The surface that this nanobody covers is made of two helical stretches and the short piece of loop leading into the second, and it mixes hydrophobic, polar and positively charged side chains. It belongs to an HPr family phosphocarrier protein from a Bacillota bacterium. The complexes described here are computer models, and every binding outcome is predicted from them rather than measured.

Target sequence: MKKTIKLTNESGLHARPAGVLVNEAKKYDCDVEINYKDKTVNAKSIMNLLSLGINSGSEISIITNGSDEKKALEAIVNILENELN

Starting nanobody sequence: QVQLVESGGGLVQPGRSLRLSCAASGYDISLDLVAWYRQAPGKQRELVASIDKDGDTEYADSVKGRFTISRDNGKNTVYLQMNSLKPEDTAVYYCNVIEKGYWGQGTQVTVSS

The predicted pose of the binder on its target:
Amino acid sequence: MKKTIKLTNESGLHARPAGVLVNEAKKYDCDVEINYKDKTVNAKSIMNLLSLGINSGSEISIITNGSDEKKALEAIVNILENELN
Amino acid sequence: QVQLVESGGGLVQPGRSLRLSCAASGYDISLDLVAWYRQAPGKQRELVASIDKDGDTEYADSVKGRFTISRDNGKNTVYLQMNSLKPEDTAVYYCNVIEKGYWGQGTQVTVSS
Repeated sequence: MKKTIKLTNESGLHARPAGVLVNEAKKYDCDVEINYKDKTVNAKSIMNLLSLGINSGSEISIITNGSDEKKALEAIVNILENELN
Repeated sequence: QVQLVESGGGLVQPGRSLRLSCAASGYDISLDLVAWYRQAPGKQRELVASIDKDGDTEYADSVKGRFTISRDNGKNTVYLQMNSLKPEDTAVYYCNVIEKGYWGQGTQVTVSS
């Protein structure tokens, strides 16, 4: 499954917000990926996620694939839209 | 009151080893993603190693094979074993509970040839 969102939180997806995302993504039995521009990375890897350098106002896509893909997508999108500030 | 206290830094010759400790108080870090960062003078702070609640680890390419992060949840402590130290490892090393944004004061590591 896939959903595209625009980050509105002040810090974008840097250290603390990235840590929140990684910790949530690790809870689900599916692949969780973040796509930004031409790069797609594993959202369960803090190193890979931080390598994207995603700032506030950036447009990103969340991609989930597996048995938990619906629950994972809903939880990740909720965090990114509502819980990072 | 949450505190992270780093220790174990020092001045060592290239090729030697140091073991850093990060002791947490006022907060149980056993369920958290904990990382070591480092910052050299005039440079940006960089993530060096991380360990999650299940013991899964990640490392920056510059330290792979030389550094090992570990945790002892019984002591509420995370460690960084630094082997084969190089002058470019010289930095202040910080412990961080990533999701919560808790930081320690840092411990200086100096590798001098």

Residues are numbered sequentially along each chain, without an antibody numbering scheme. Each mutant carries one swap in the binder and is compared with the working design, the best one found up to that point.

## Asp32Ala

What does Asp32Ala do in CDR1, where the binder's aspartate makes no lasting contact with the target? Predicted binding is stronger, and Ala32 joins the working design. The alanine does not engage the target either, and the binder's Glu99 loses some packing against the target's Asn23. The contacts do not explain the gain, which may come from an indirect effect on the loop.

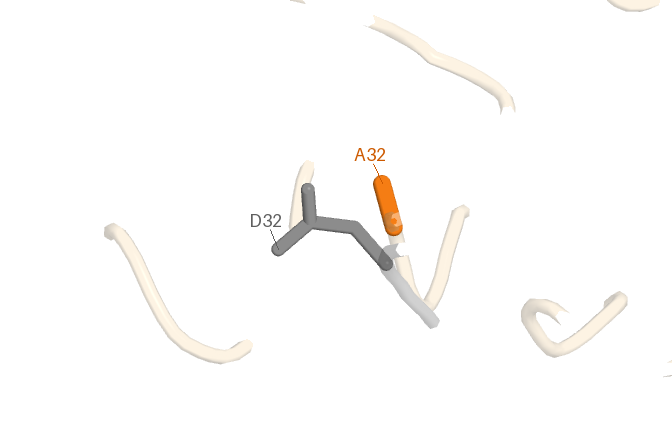
Asp32Ala, with no target residue near enough to draw; in the close-ups the old side chain is gray, the new one orange and target residues blue. These views use one predicted model apiece and draw its polar contacts as dashes; the text counts only contacts that most of the models share.

## Leu33Phe

The binder's Leu33, also in CDR1, rests against the target's Ile46, so how does Leu33Phe fare? This mutant is predicted to bind worse, and the leucine stays. The ring reaches the target's Gly19 and Val22 as well as Ile46, but the binder's Ile98 comes away from Ile46, and its Glu99 from Gly19 and Val20. The extra bulk seems to make its contacts at the expense of CDR3.

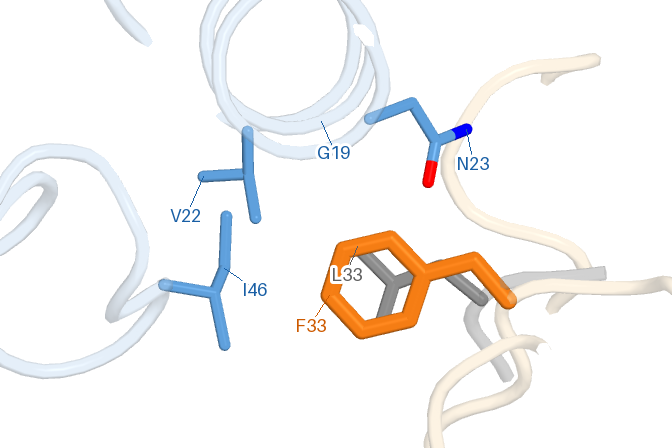
Leu33Phe, shown with the target's Gly19, Val22, Asn23 and Ile46.

## Asp52Tyr

In CDR2, Asp52 forms a salt bridge with the target's Lys26. What follows from Asp52Tyr? The modelled interface improves, and Tyr52 is carried forward.

The tyrosine lies against the target's Val22, Lys26 and Ile46 and hydrogen-bonds to the backbone of Ile46, a bond that the binder's Glu58 gives up. The binder's Asp54 and Asp56 now pair with Lys26, and its Lys53 meets the target's Asn23. The likely advantage is that the ring covers hydrophobic surface while neighbouring acids take over the pairing of charges.

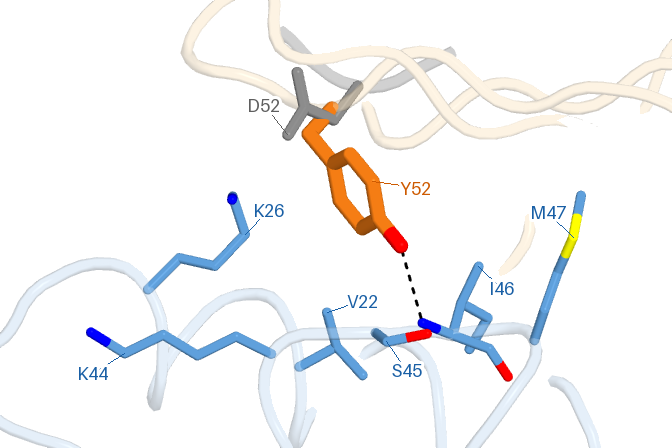
Asp52Tyr, shown with target residues including Val22, Lys26 and Ile46.

## Leu33Ser

What if Leu33Ser puts a small polar side chain in place of the leucine that touches the target's Ile46? Predicted binding is much weaker, so Leu33 remains. Serine hydrogen-bonds to the target's Asn23 but no longer reaches Ile46. The binder's Leu47 picks up contact with Ile46, and its Ile98 replaces Glu99 against the target's Gly19. A hydrogen bond, which water could also supply, appears to be poor payment for the leucine's hydrophobic fit.

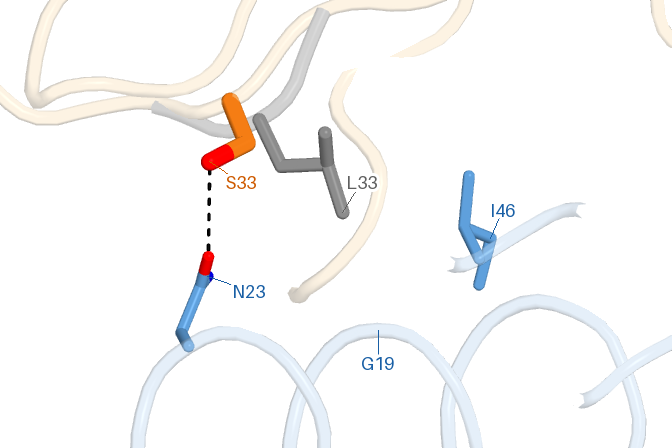
Leu33Ser, shown with the target's Gly19, Asn23 and Ile46.

## Gly101Arg

Gly101 in CDR3 only grazes the target's Arg16. How does the interface respond to Gly101Arg? The swap is predicted to be harmful and is not kept. The new arginine lies against Arg16, bringing like charges together, and the binder's Glu99 loses touch with the target's Gly19. Electrostatic repulsion probably outweighs the added contact.

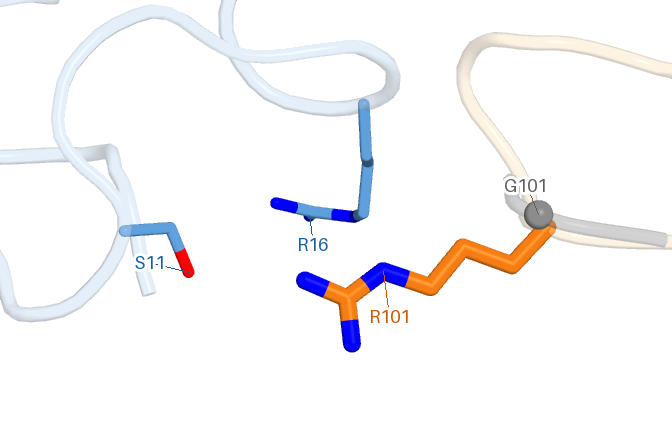
Gly101Arg, shown with the target's Ser11 and Arg16.

## Ser50Phe

What comes of Ser50Phe, at a CDR2 position where serine lightly brushes the target's Ile46 and Met47? The modelled interface deteriorates sharply, and the serine is retained. Phenylalanine does press against Ile46, but the binder's Leu33 loses that same residue, and its Glu99 loses the target's Gly19 and Val20. There seems to be too little room for a ring here, even beside a hydrophobic partner.

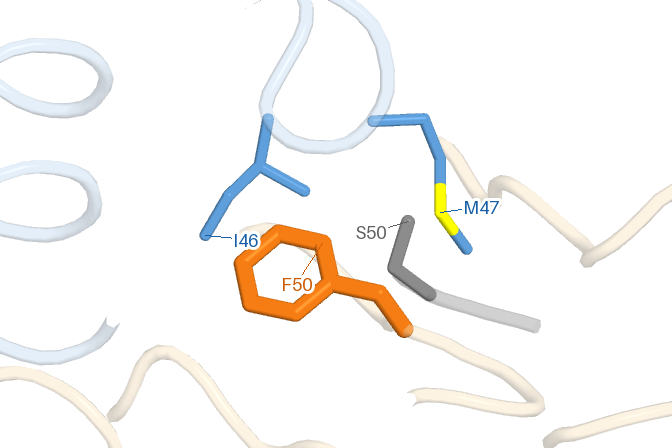
Ser50Phe, shown with the target's Ile46 and Met47.

## Tyr59Leu

Does Tyr59Leu matter, given that this CDR2 tyrosine has only a glancing contact with the target's Met47? The swap is predicted to be neutral, and the working design keeps Tyr59. Leucine touches Met47 just as lightly. The position probably lies too far toward the rim for the aromatic ring to contribute much.

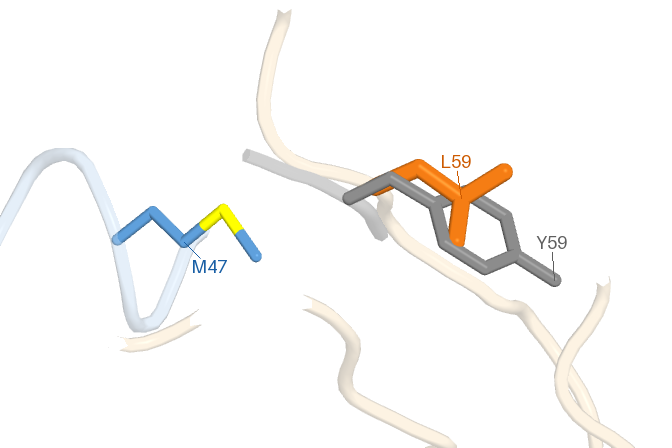
Tyr59Leu, shown with the target's Met47.

## Ile98Tyr

In the working design, Ile98 of CDR3 sits against the target's Ala15 and Ile46. What is the effect of Ile98Tyr? The mutant is predicted to bind far worse and is set aside. Tyrosine keeps both partners and adds the target's Gly19 and Leu50, but the binder's Glu99 is drawn away from Gly19 and Val20. The larger side chain may prop CDR3 off the helix, so that touching more residues gives a poorer fit.

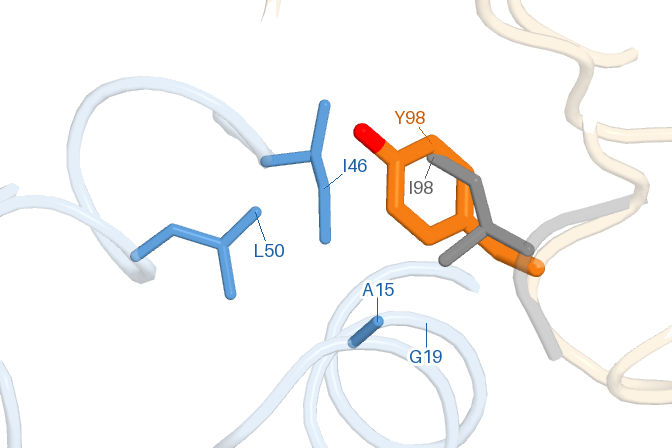
Ile98Tyr, shown with the target's Ala15, Gly19, Ile46 and Leu50.

## Ser50Thr

How does Ser50Thr compare with the serine, which just skims the target's Ile46 and Met47? It is predicted to be harmless but no better, so Ser50 stays. Threonine makes firmer contact with Ile46, while the binder's Leu33 shifts from Ile46 to the target's Gly19 and Asn23. An extra methyl group apparently fits where a phenyl ring does not, with the gains and losses roughly cancelling.

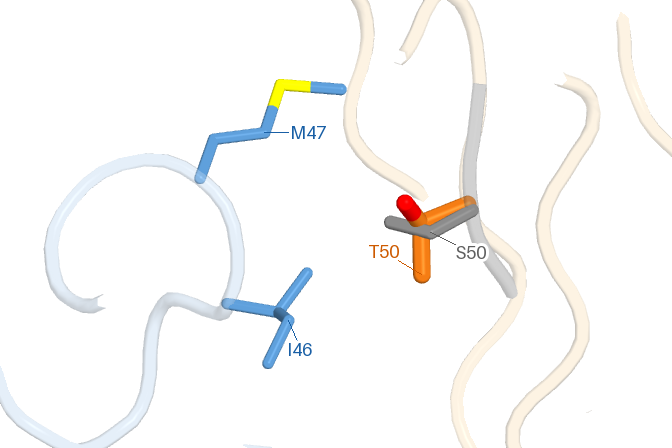
Ser50Thr, shown with the target's Ile46 and Met47.

## Leu33Tyr

With Leu33 still against the target's Ile46 and Tyr52 now in the binder, what does Leu33Tyr do? It is predicted to be strongly deleterious, and the leucine is kept.

Like phenylalanine, the new ring touches the target's Gly19, Val22 and Ile46. The binder's Tyr52 loses Val22 and Ile46, backbone hydrogen bond included, and bonds to the target's Asn23 instead, while Glu58 regains the Ile46 backbone. The two tyrosines appear to compete for one patch. Taken together, the swaps at position 33 suggest a space suited to a medium-sized hydrophobic side chain.

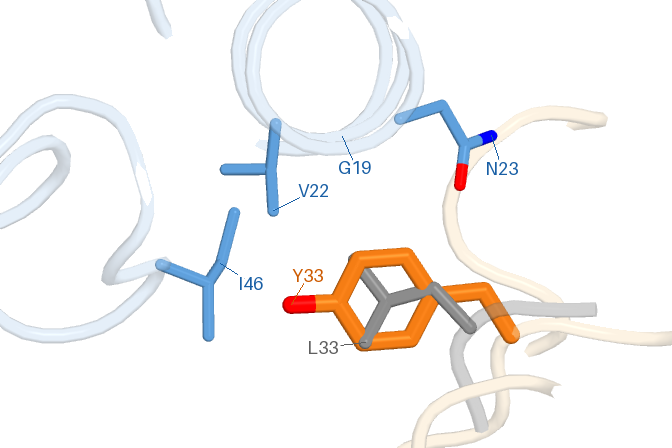
Leu33Tyr, shown with the target's Gly19, Val22, Asn23 and Ile46.

## Tyr59His

What happens when Tyr59His places a smaller, more polar ring at the binder's faint contact with the target's Met47? Predicted binding is essentially unchanged, and the swap is not adopted. Histidine, too, only grazes Met47. Since tyrosine, leucine and histidine all fare alike, the target seems to ask little of this side chain.

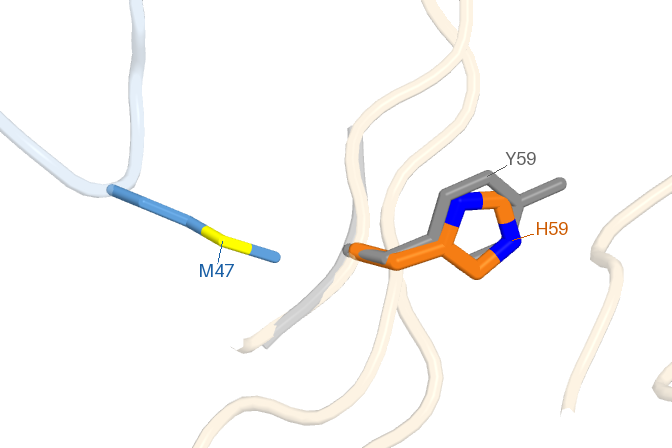
Tyr59His, shown with the target's Met47.

## Lys53Val

Lys53 in CDR2 leans on the target's Asn23, so what does Lys53Val bring? The swap is predicted to be beneficial, and Val53 enters the working design. Valine scarcely reaches Asn23 and no new contact appears, so contacts alone do not account for the result. One possibility is that removing a positive charge suits a loop whose acids pair with the target's Lys26.

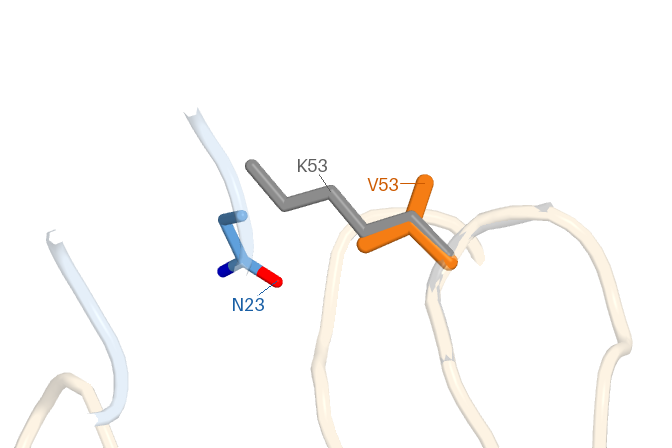
Lys53Val, shown with the target's Asn23.

## Ile98Trp

How does Ile98Trp fare in the CDR3 position where isoleucine meets the target's Ala15 and Ile46? The modelled interface deteriorates badly, and Ile98 is retained. Tryptophan repeats the pattern of tyrosine, spreading onto the target's Gly19 and Leu50 while the binder's Glu99 loses Gly19 and Val20. Two different rings giving the same result point to bulk as the probable trouble.

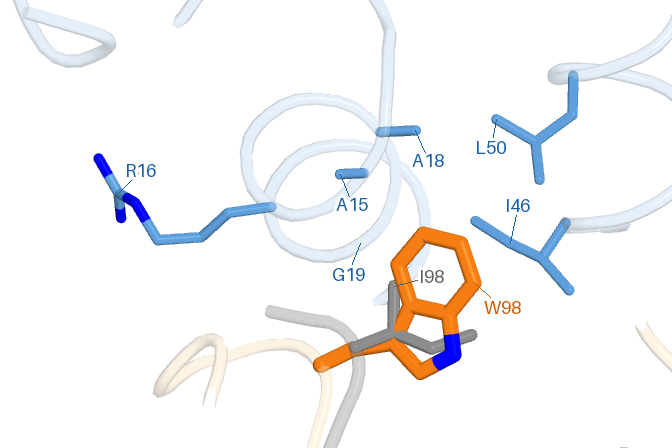
Ile98Trp, shown with target residues including Ala15, Gly19, Ile46 and Leu50.

## Asp54Ile

Back in CDR2, the binder's Asp54 makes a salt bridge with the target's Lys26. Where does Asp54Ile leave the design? Predicted binding is weaker, so the aspartate stays. Isoleucine cannot pair with a charge, and it finds no stable contact with the target. The lost salt bridge is the likely cost, even though the binder's Asp56 still engages the same lysine.

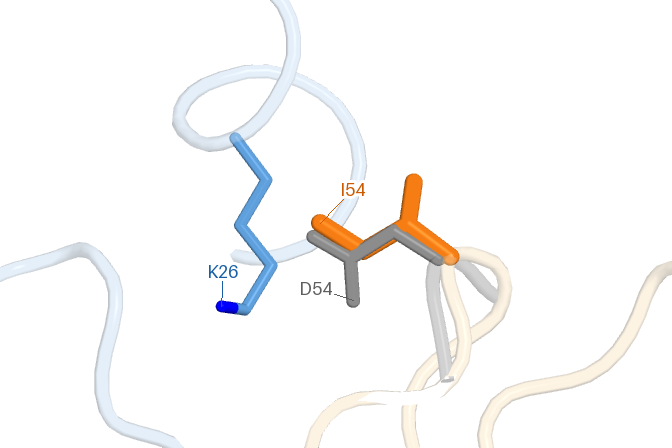
Asp54Ile, shown with the target's Lys26.

## Gly101Gln

What does Gly101Gln change where the binder's glycine just brushes the target's Arg16? The swap is predicted to be neutral, and the working design keeps Gly101. Glutamine settles against Arg16, while the binder's Ile98 loses the target's Ala15. A fairly long, uncharged side chain is thus tolerated, which supports the idea that arginine's difficulty here is its charge.

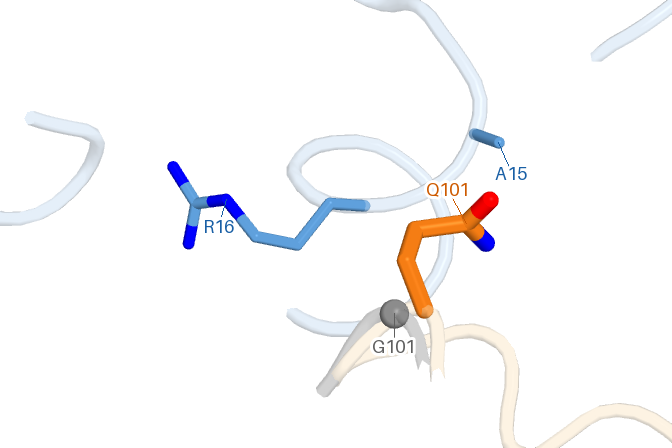
Gly101Gln, shown with the target's Ala15 and Arg16.

## Glu99Asp

Glu99 in CDR3 lies across the target's Gly19 and Val20 and hydrogen-bonds to its Asn23. What is the result of Glu99Asp, which shortens the side chain by one carbon? The mutant is predicted to bind worse and is not carried forward. Aspartate keeps the same partners and the hydrogen bond, so the contacts offer no clear explanation. The shorter acid may hold them with less comfortable geometry.

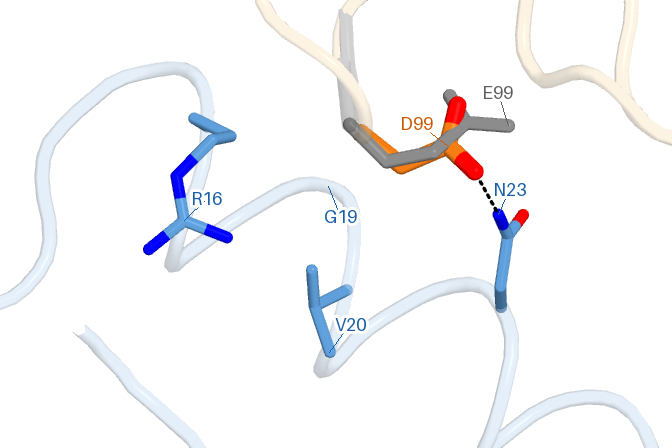
Glu99Asp, shown with the target's Arg16, Gly19, Val20 and Asn23.

## Glu99Met

How does Glu99Met, similar in length but uncharged, compare with the glutamate that touches the target's Gly19 and Val20 and bonds to its Asn23? Predicted binding is far weaker, and Glu99 remains. Methionine rests against all three residues and makes a backbone hydrogen bond with the target's Arg16, but the bond to Asn23 is gone. That bond, and perhaps a negative charge near Arg16, seems to be worth more than the added hydrophobic contact.

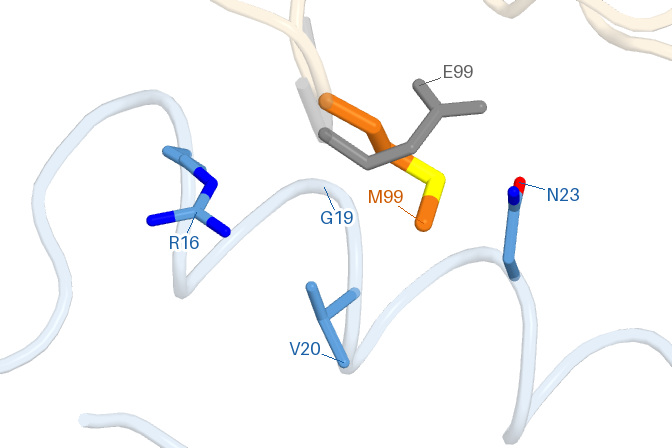
Glu99Met, shown with the target's Arg16, Gly19, Val20 and Asn23.

## Glu99Tyr

What if Glu99Tyr sets an aromatic ring in place of the acid that spans the target's Gly19, Val20 and Asn23? This swap is predicted to be very harmful, so the glutamate stays. Tyrosine covers Gly19 and Val20 but, despite its hydroxyl, makes no hydrogen bond to Asn23. Both replacements that lose the acid and this bond do much worse, while aspartate costs less, suggesting that the site wants a carboxylate with glutamate's reach.

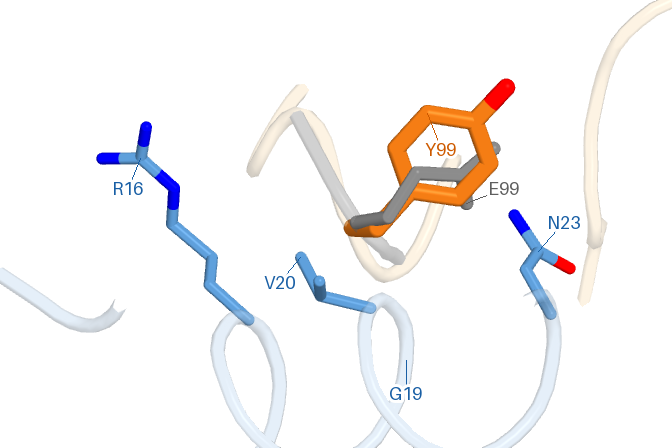
Glu99Tyr, shown with the target's Arg16, Gly19, Val20 and Asn23.

## Tyr52Asn

The binder's Tyr52 touches the target's Val22, Lys26 and Ile46 and bonds to the Ile46 backbone. What does Tyr52Asn do? The modelled interface deteriorates, and the tyrosine is kept. Asparagine retains only the contact with Lys26. The binder's Leu33 moves onto Val22 and its Glu58 recovers the backbone bond, but these apparently do not make up for the ring. Like the original aspartate, a short polar side chain seems unable to span this patch.

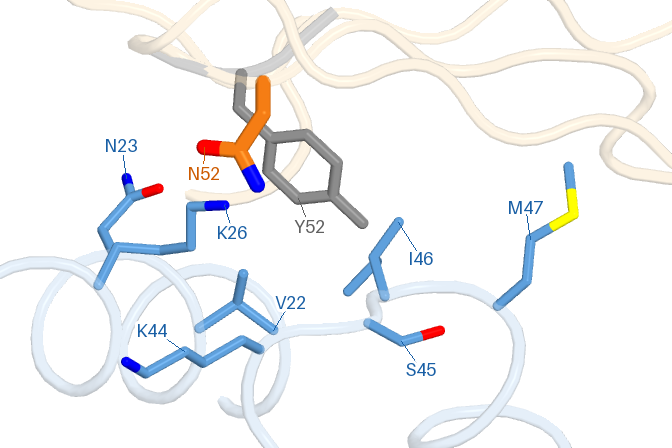
Tyr52Asn, shown with target residues including Val22, Lys26 and Ile46.

## What the target wants

The best design overall carries Asp32Ala, Asp52Tyr and Lys53Val. It is predicted to bind far better than the starting nanobody, and its interface is modelled with confidence.

Final nanobody sequence: QVQLVESGGGLVQPGRSLRLSCAASGYDISLALVAWYRQAPGKQRELVASIYVDGDTEYADSVKGRFTISRDNGKNTVYLQMNSLKPEDTAVYYCNVIEKGYWGQGTQVTVSS

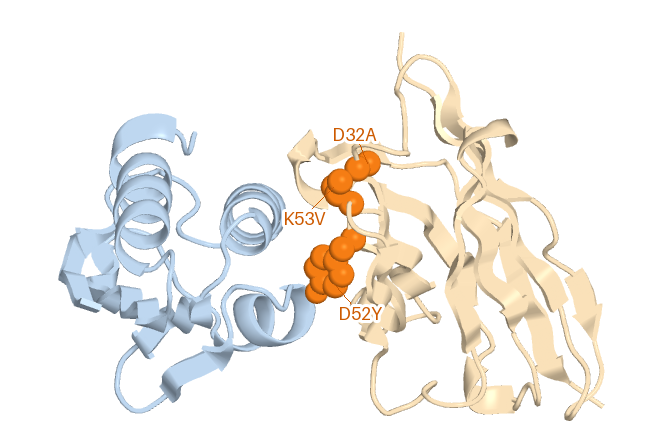
The whole final complex, with the target in pale blue, the binder in pale orange and the side chains that differ from the start as orange spheres.

The predictions favor a snug hydrophobic fit around the target's Ile46, supplied by the binder's Leu33, Ile98 and Tyr52. Positions 33 and 98 suit medium-sized aliphatic side chains, whereas position 52 suits a tyrosine that also reaches the target's Val22 and Lys26 and bonds to the Ile46 backbone. Position 50 does best staying small, as serine or threonine. The binder's Leu47 and Glu58 cover the target's Met47, and Glu58 also bonds to the target's Ser45, though neither position is varied here.

Around this core the models favor acids: the binder's Asp54, alongside the untested Asp56, against the target's Lys26, and a glutamate at 99 to reach the target's Asn23. They also prefer alanine to aspartate at 32 and valine to lysine at 53, for reasons the contacts leave open, while position 59 accepts varied side chains. The predictions argue against aromatic rings at 33, 50 and 98, a small polar residue at 33 or 52, loss of the acid at 54 or 99, and a positive charge facing the target's Arg16.